How can a small protein grip a surface where helices, strands and loops mix greasy side chains with charged and polar ones? Covering nonpolar groups is generally favorable, but any polar group buried along with them needs a partner to replace the water it loses. That is the problem facing a nanobody (VHH) directed at a VRR-NUC domain-containing protein from Eubacteriales.

Target sequence: MTAPATSHKESYYQAKILQWLKRTYPAAFIWKAAAGPYSQGGIPDICAIIDGHFYGFEVKRPEGGRLSKLQELTIQKINAAGGTAAVVSYPADCQRIIEGAIQ

Starting nanobody: QVQLVQSGGGLVQAGGSLRLSCAASVRLSNLSSMGWYRQAPGKQRELVADISLRGRTKYADSGKGRFTISRDNAKNTVYLQMNRLKPEDTAVYYCHARSLLRPGEDAWGQGTQVTVSS

A model of the two together, with the target as the first chain:
């Protein structure tokens, strides 16, 4: 365990990641997925195009949050299609995914 | 749960070559990285080589120029080609992977002994 003593709601982690992405990649095209009549289910919470590559970040609290089956399948479809989708809690997780760093 | 099955390894004379293989139970596109670590007797496990999601490779200094990591996405397999082996390369080699779907859950192969005789 290395999580803070108090965990926050998922929206807190989403906000921190979104803020970090905008600051770190000012040329990126970043948006939050919204449900609608034409939207595909299970789309990751935060989507970004960075240097021509699609990223989808499914944000979960560090101690909670299981993927639904639909979320899991959607992440796998994105990855099979050549994008990069992952479960994240912190900006550092996103950084490792974007940079492709060794653990 | 990602499963990693290793093959290859064995005894080889100094100056020889070996290729290690590691097959993953999932598509490599769902892994943020795969790589190889090694552990010699009495020493800590250390990175040997890693290949990232985008195909960027990283090598420890001890094997740079002699070792090559590569992958075959169709076979869900990563390879470590080890050339010009030295006795100090003797160790148990472990395949390692990180999941994009289950953060913090690293997967490790069973380990493969590599022994380089002088």
């Amino acid at each position: 365990m290395t999580a803070p003593a108090t965990s926050h709601k998922e929206s807190y982690y989403q906000a921190k990641i979104l803020q970090w992405l905008k600051r770190t990649y000012p040329a990126a095209f970043i948006w939050k997925a919204a449900a609608g009549p034409y939207s595909q289910g299970g789309i990751p919470d935060i989507c970004a195009i960075i240097d021509g590559h699609f990223y989808g970040f499914e944000v979960k609290r560090p101690e909670g949050g299981r993927l639904s089956k639909l979320q899991e399948l959607t992440i796998q479809k994105i990855n099979a299609a050549g994008g990069t989708a992952a479960v994240v809690s912190y900006p550092a997780d996103c950084q490792r995914i974007i940079e492709g760093a060794i653990q | 749960q990602v499963q990693l099955v290793q093959s290859g390894g064995g005894l080889v004379q100094a100056g020889g070559s070996l290729r290690l293989s590691c097959a993953a139970s999932v598509r490599l596109s769902n892994l943020s990285s795969m790589g190889w670590y090694r552990q010699a007797p009495g020493k800590q496990r250390e990175l040997v080589a890693d290949i990232s999601l985008r195909g960027r490779t990283k090598y420890a200094d001890s094997g740079k120029g002699r070792f090559t990591i590569s992958r075959d996405n169709a076979k869900n397999t990563v390879y470590l080609q080890m050339n010009r082996l030295k006795p100090e390369d003797t160790a148990v080699y472990y395949c390692h992977a990180r999941s994009l779907l289950r953060p913090g859950e690293d997967a490790w192969g069973q380990g493969t002994q590599v022994t380089v005789s002088s």

All structures and outcomes here are computed predictions, not measurements. Numbering runs sequentially along each chain, and residues belong to the nanobody unless marked as the target's. Each candidate is built from and compared with the reference, the best design so far.

What happens with glycine in place of Leu100, in the CDR3 loop? Predicted binding is far weaker. The leucine rests against target Ala86 and Ile97 while its backbone hydrogen-bonds to that of target Val87. With glycine, no reliable complex emerges, perhaps because it removes nonpolar surface and loosens the loop.

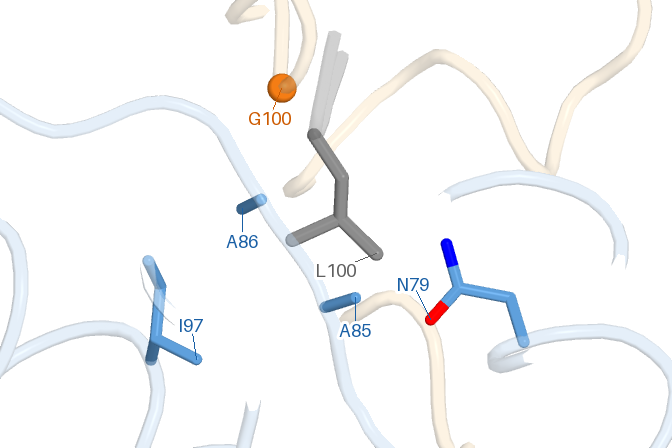
Glycine in place of Leu100 near target Ala86 and Ile97, with the old side chain gray, the new residue orange and target residues blue. Throughout, dashed lines are the polar contacts of just the one model drawn; only those that persist from model to model count as bonds in the text.

How does threonine in place of Leu100 fare? It ranks about the same. Threonine keeps target Ala86 and the backbone bond to target Val87 but misses target Ile97. The nanobody shifts, gaining some contacts and losing others, including Asn30's hydrogen bond to target Asn79. These changes may offset one another.

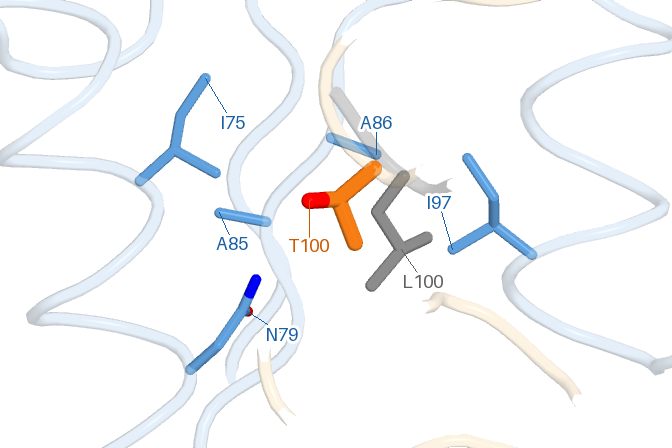
Threonine in place of Leu100, with target Ala85, Ala86 and Ile97.

What about threonine in place of Ser29, in CDR1? The modelled interaction is essentially unchanged. Both small, hydroxyl-bearing side chains lie against target Asn79, and the extra methyl group finds no new partner.

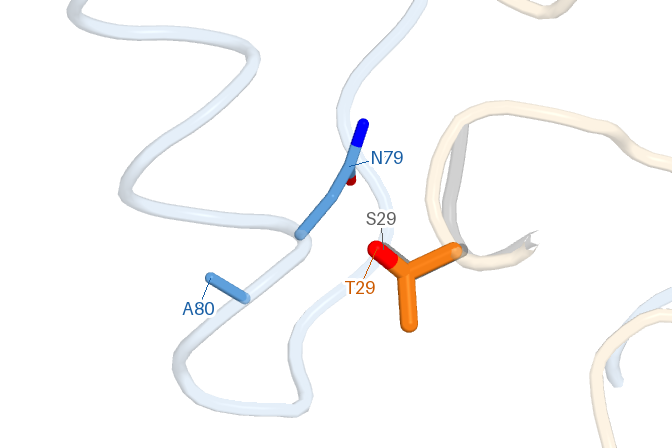
Threonine in place of Ser29, with target Asn79 and Ala80.

What follows from tyrosine in place of Ser29 together with tryptophan in place of Asp50, in CDR2? The pair is predicted to stabilize the complex, and this candidate becomes the reference. Tyr29 extends beyond target Asn79 to Ala80. Asp50 has no consistent partner, whereas Trp50 covers the target's Gly100, Ala101 and Ile102. Elsewhere, Arg102 gains a salt bridge to target Glu72, while Leu101 leaves target Leu67. Broad rings plausibly suit these largely nonpolar patches, but neither mutation can be credited alone.

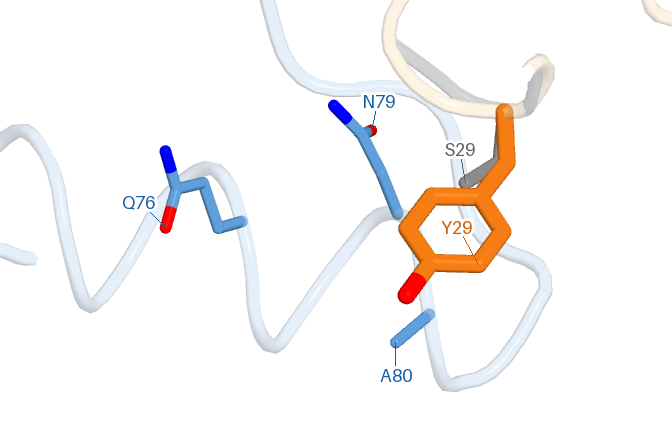
Tyrosine in place of Ser29, with target Gln76, Asn79 and Ala80.

With those rings present, what does glycine in place of Leu100 do? The candidate ranks far worse. No dependable binding arrangement remains, so the rings apparently cannot replace leucine's hold on target Ala86 and Ile97.

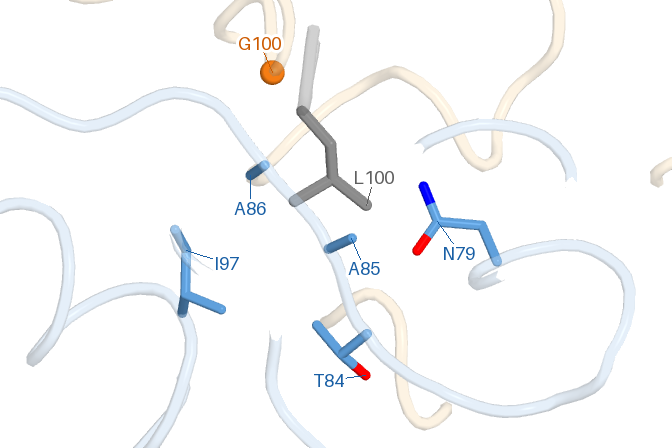
Glycine in place of Leu100, with target Thr84, Ala86 and Ile97.

How do isoleucine in place of Tyr29 and alanine in place of Leu100 fare together? Predicted binding is weaker. Ile29 retains target Asn79 and Ala80, adding a backbone hydrogen bond to the former. Ala100 keeps target Ala86 and the bond to target Val87 but falls short of target Ile97. The nanobody moves, and Trp50 trades the target's Ala101 and Ile102 for Glu99. Lost nonpolar contact may be the cost, though either mutation could be responsible.

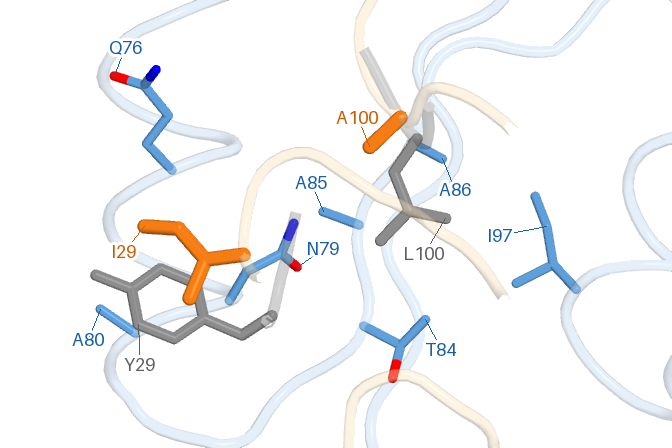
Alanine in place of Leu100 and isoleucine in place of Tyr29, with target Asn79, Ala80, Ala86 and Ile97.

What comes of leucine in place of Arg98 and tyrosine in place of Leu100, both in CDR3? The modelled interaction gets much weaker, with no credible complex. Arg98 sits near the like charge of target Arg96, but also touches target Gln103 and hydrogen-bonds to its backbone. Leucine would remove that bond along with the repulsion, and tyrosine may crowd target Ala86 and Ile97. The effects cannot be separated.

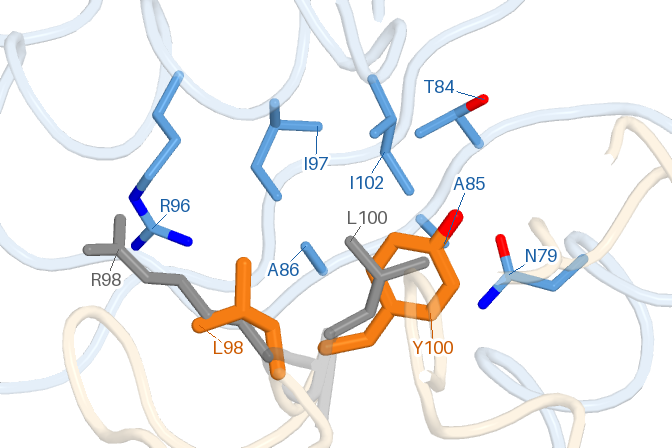
Tyrosine in place of Leu100 and leucine in place of Arg98, with target Ala86, Arg96 and Ile97.

What is the effect of histidine in place of Arg54, in CDR2? The ranking holds about level, so arginine stays. Arg54 leans on target His53. Histidine keeps that contact and adds hydrogen bonds to target Tyr55 and the backbone of target Ile97. These may merely repay the cost of displacing water.

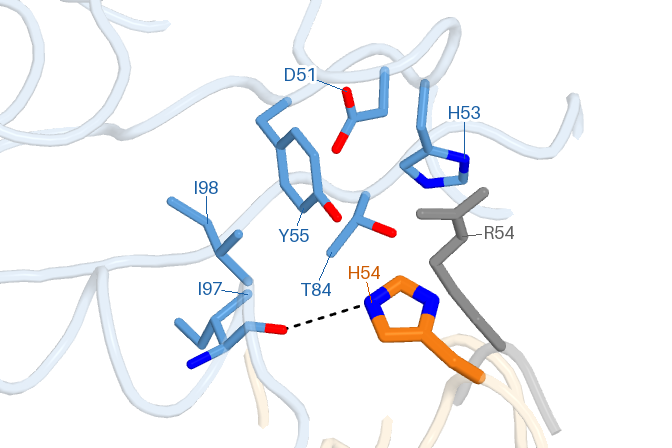
Histidine in place of Arg54, with target His53, Tyr55 and Ile97.

And threonine in place of Ser52, in the same loop? Predicted binding is stronger, and the mutation joins the reference. Serine only grazes target Gly100, while threonine settles against it. Glycine leaves its backbone exposed, and the added methyl group probably fits there. The gain comes although Trp50 loses the target's Gly100 and Ala101, and Lys58 loses target Ile102.

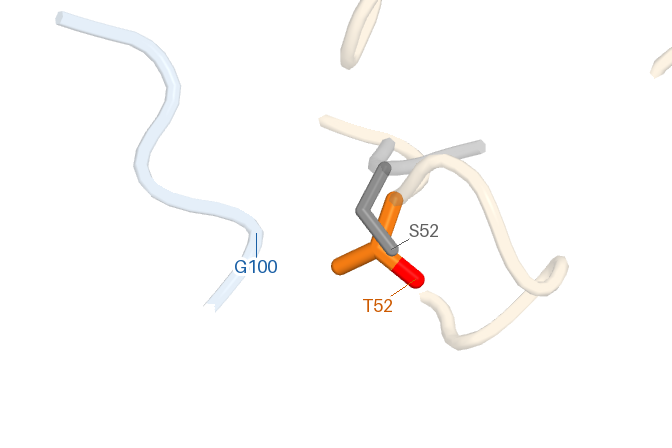
Threonine in place of Ser52, with target Gly100.

Where does tyrosine in place of Arg54 leave the design? It ranks worse. Tyrosine keeps arginine's contact with target His53 and, like histidine, hydrogen-bonds to target Tyr55 and the backbone of target Ile97. The contacts do not explain the decline, but neither ring has turned those bonds into an advantage.

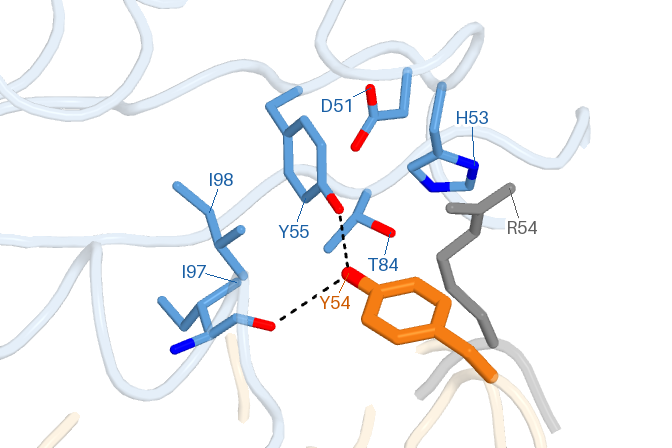
Tyrosine in place of Arg54, with target His53, Tyr55 and Ile97.

What happens with leucine in place of Ser33, in CDR1, and tyrosine in place of Pro103, in CDR3? Together they are predicted to destabilize the complex. Leu33 exchanges serine's hydrogen bond to the backbone of target Gly100 for packing along target Gly100 to Ile102. Tyr103 abandons proline's partner, target Val87, for the target's Ser89 and Asp93, hydrogen-bonding to the latter. Leu101 also loses target Glu72. Either exchange might sacrifice a better fit.

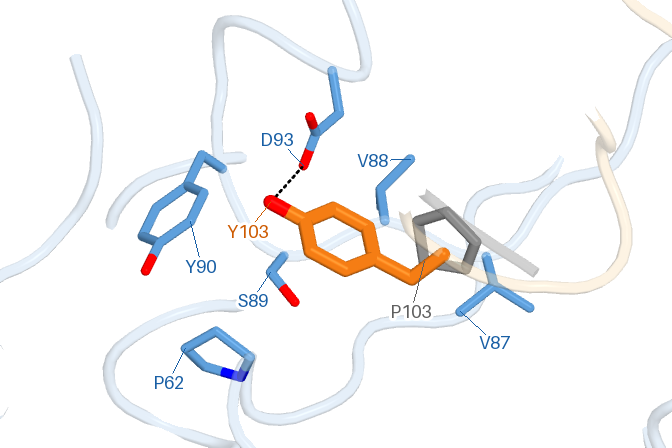
Tyrosine in place of Pro103, with target Val87, Ser89 and Asp93.

How about isoleucine in place of Leu53, in CDR2, with arginine in place of Leu101, in CDR3? Predicted binding is much weaker, and no convincing placement is found. Leu53 touches target Thr84, while Leu101 nestles among the target's Leu67, Glu72, Ile75 and Gln76. Despite the nearby glutamate, burying arginine's charge there may be costly, though this pair cannot establish that.

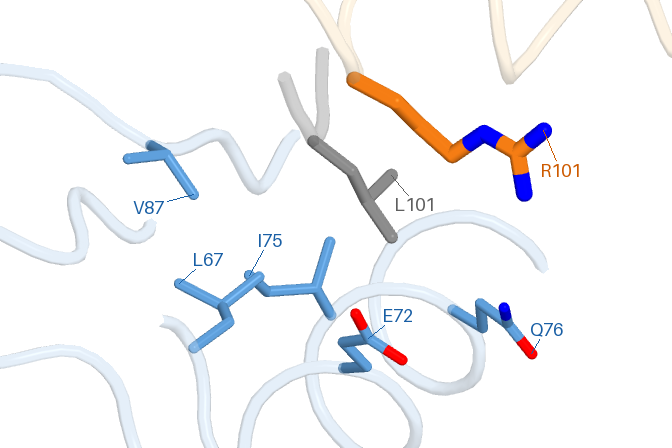
Arginine in place of Leu101, with target Leu67, Glu72, Ile75 and Gln76.

What do isoleucine in place of His96 and phenylalanine in place of Leu100 produce? This CDR3 pair ranks far worse, yielding no trustworthy structure. His96 has no regular target partner but could support the loop. Phenylalanine may be too bulky for leucine's spot beside target Ala86 and Ile97. As with tyrosine there, a second mutation clouds the cause.

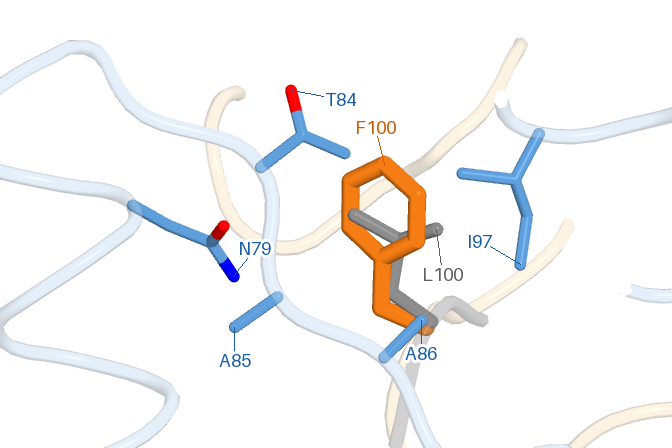
Phenylalanine in place of Leu100, with target Ala85, Ala86 and Ile97.

What does alanine in place of Leu101 do? It is predicted to destabilize the complex greatly. Leucine's close fit among the target's Leu67, Glu72, Ile75 and Gln76 gives way to faint contact with the target's Leu67, Ile75 and Val87. Neighboring Leu100 also loses target Ile97, suggesting that Leu101 both fills a hollow and seats the loop.

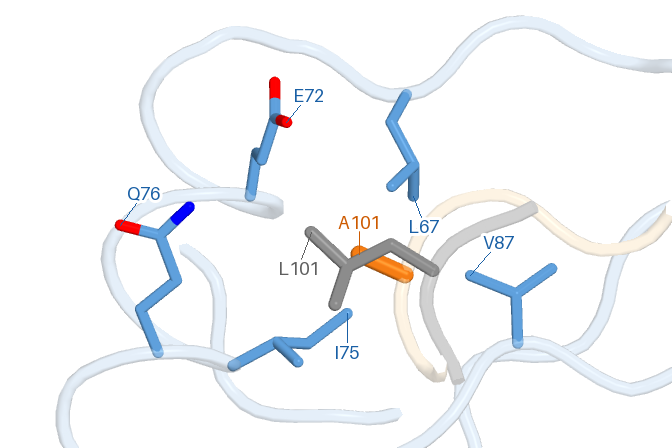
Alanine in place of Leu101, with target Leu67, Glu72, Ile75 and Gln76.

How does isoleucine in place of Leu100 compare? The modelled interaction gets far weaker, and leucine's fit against target Ala86 and Ile97 is replaced by no reliable arrangement. The two are isomers, so shape probably matters. Branching near the backbone is not a sufficient explanation, since the smaller threonine shares it and is tolerated in the starting design.

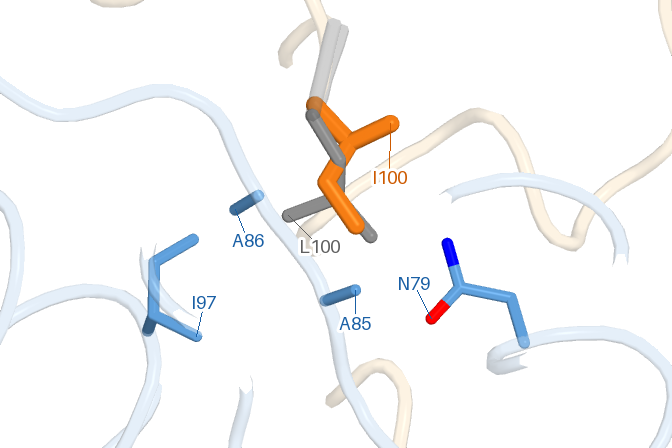
Isoleucine in place of Leu100, with target Ala85, Ala86 and Ile97.

What follows from glycine in place of Ser33 and isoleucine in place of Leu53? The candidate ranks worse. Glycine loses serine's hydrogen bond to the backbone of target Gly100, and isoleucine only brushes target Thr84, which leucine contacts fully. Either could matter, although both candidates lacking that serine bond have now fallen behind.

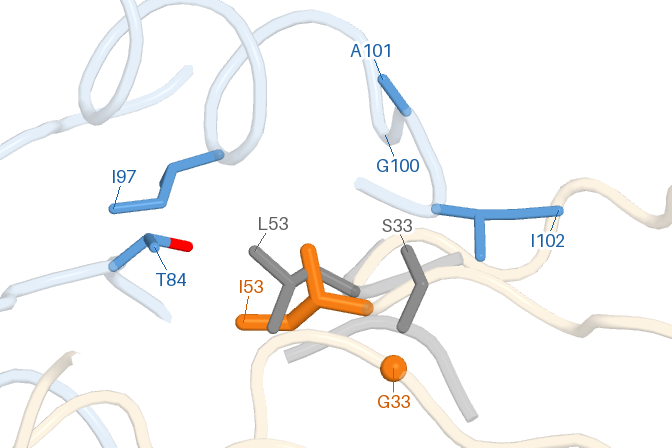
Isoleucine in place of Leu53 and glycine in place of Ser33, with target Thr84 and Gly100.

What about leucine in place of Trp50? Predicted binding is weaker. Both residues touch target Ile102, and with leucine Lys58 reaches it too, while Arg56 hydrogen-bonds to the backbone of target Glu99. The contacts alone do not account for the loss, but tryptophan's broad ring may cover the isoleucine better.

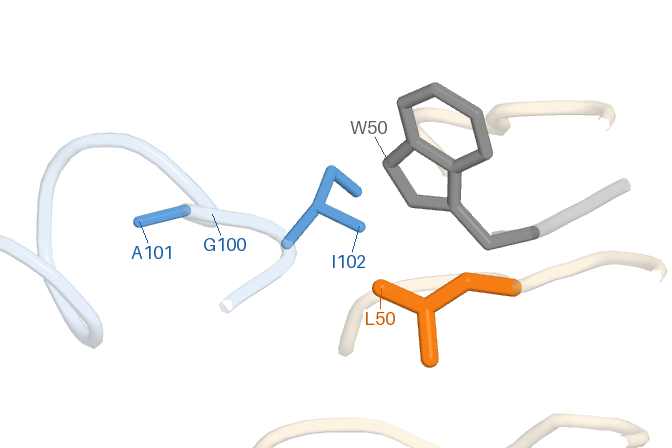
Leucine in place of Trp50, with target Gly100, Ala101 and Ile102.

What is the result of proline in place of Leu53? The modelled interaction gets stronger, making this candidate the reference. Proline gives up leucine's contact with target Thr84 and only skims target Gly100, so added contact cannot explain the gain. Its ring restricts the backbone and may hold CDR2 in a suitable shape.

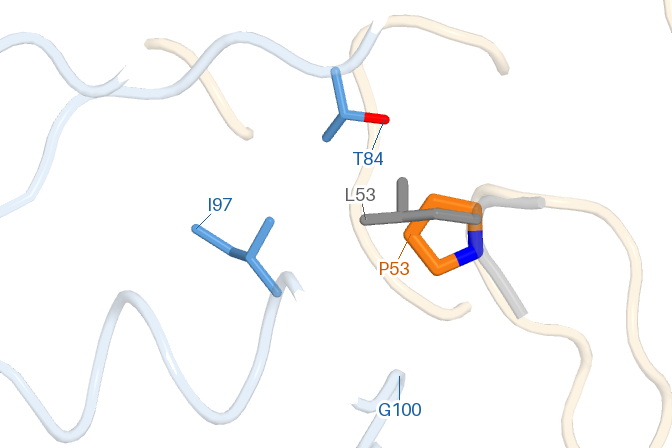
Proline in place of Leu53, with target Thr84, Ile97 and Gly100.

On this background, how does glycine in place of Leu100 fare? It ranks far worse, again without a believable complex. The changes in CDR2 apparently do not relieve the dependence on CDR3's contact with the target's Ala86, Val87 and Ile97.

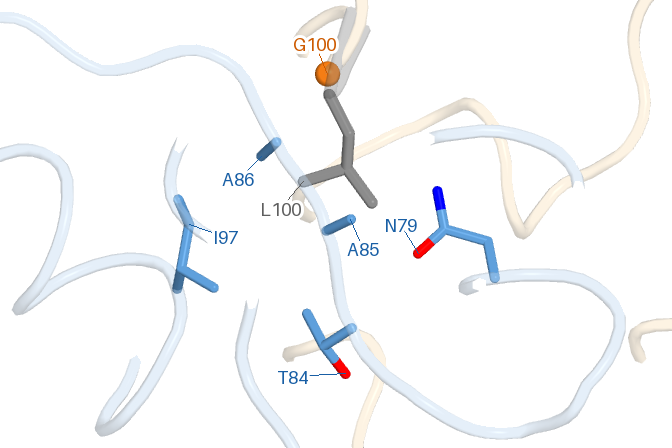
Glycine in place of Leu100, with target Ala85, Ala86 and Ile97.

The best design overall carries Tyr29, Trp50, Thr52 and Pro53. It ranks far better than the start, though its predicted interface is only moderately confident.

Final nanobody: QVQLVQSGGGLVQAGGSLRLSCAASVRLYNLSSMGWYRQAPGKQRELVAWITPRGRTKYADSGKGRFTISRDNAKNTVYLQMNRLKPEDTAVYYCHARSLLRPGEDAWGQGTQVTVSS

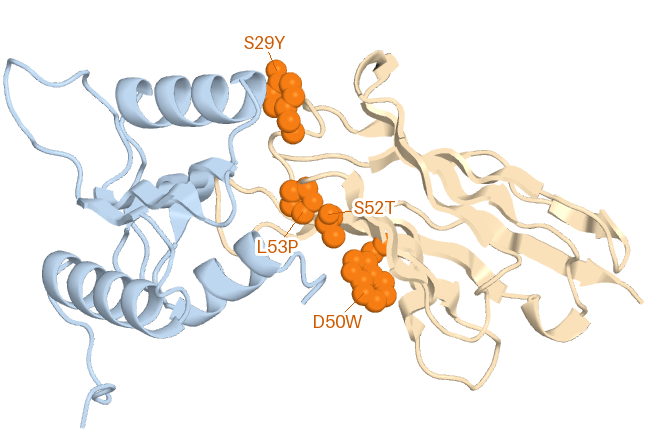
The whole final complex, with the target pale blue, the nanobody pale orange and side chains that differ from the start as orange spheres.

Above all, the predictions favor a snug, nonpolar CDR3 core. Leu100 lies against target Ala86 and Ile97, its backbone paired with target Val87, while Leu101 fits beside the target's Glu72, Ile75 and Gln76. Around them, Arg102 forms a salt bridge with target Glu72 and Pro103 rests on target Val87.

At the target's Gly100 to Ile102 loop, they favor a broad aromatic residue at 50, joined on that isoleucine by framework Tyr37 and Leu47, along with compact threonine at 52 and probably a small hydrogen-bond donor at 33. Rigid proline is preferred at 53. Tyr29 covers target Asn79 and Ala80, although its own contribution is never isolated.

The predictions discourage glycine or isoleucine at 100, alanine at 101, leucine at 50 and tyrosine at 54. Aromatic rings at 100 and arginine at 101 also look unfavorable, but appear only in paired mutations. On this target, a well-fitted shape seems to matter more than additional hydrogen bonds.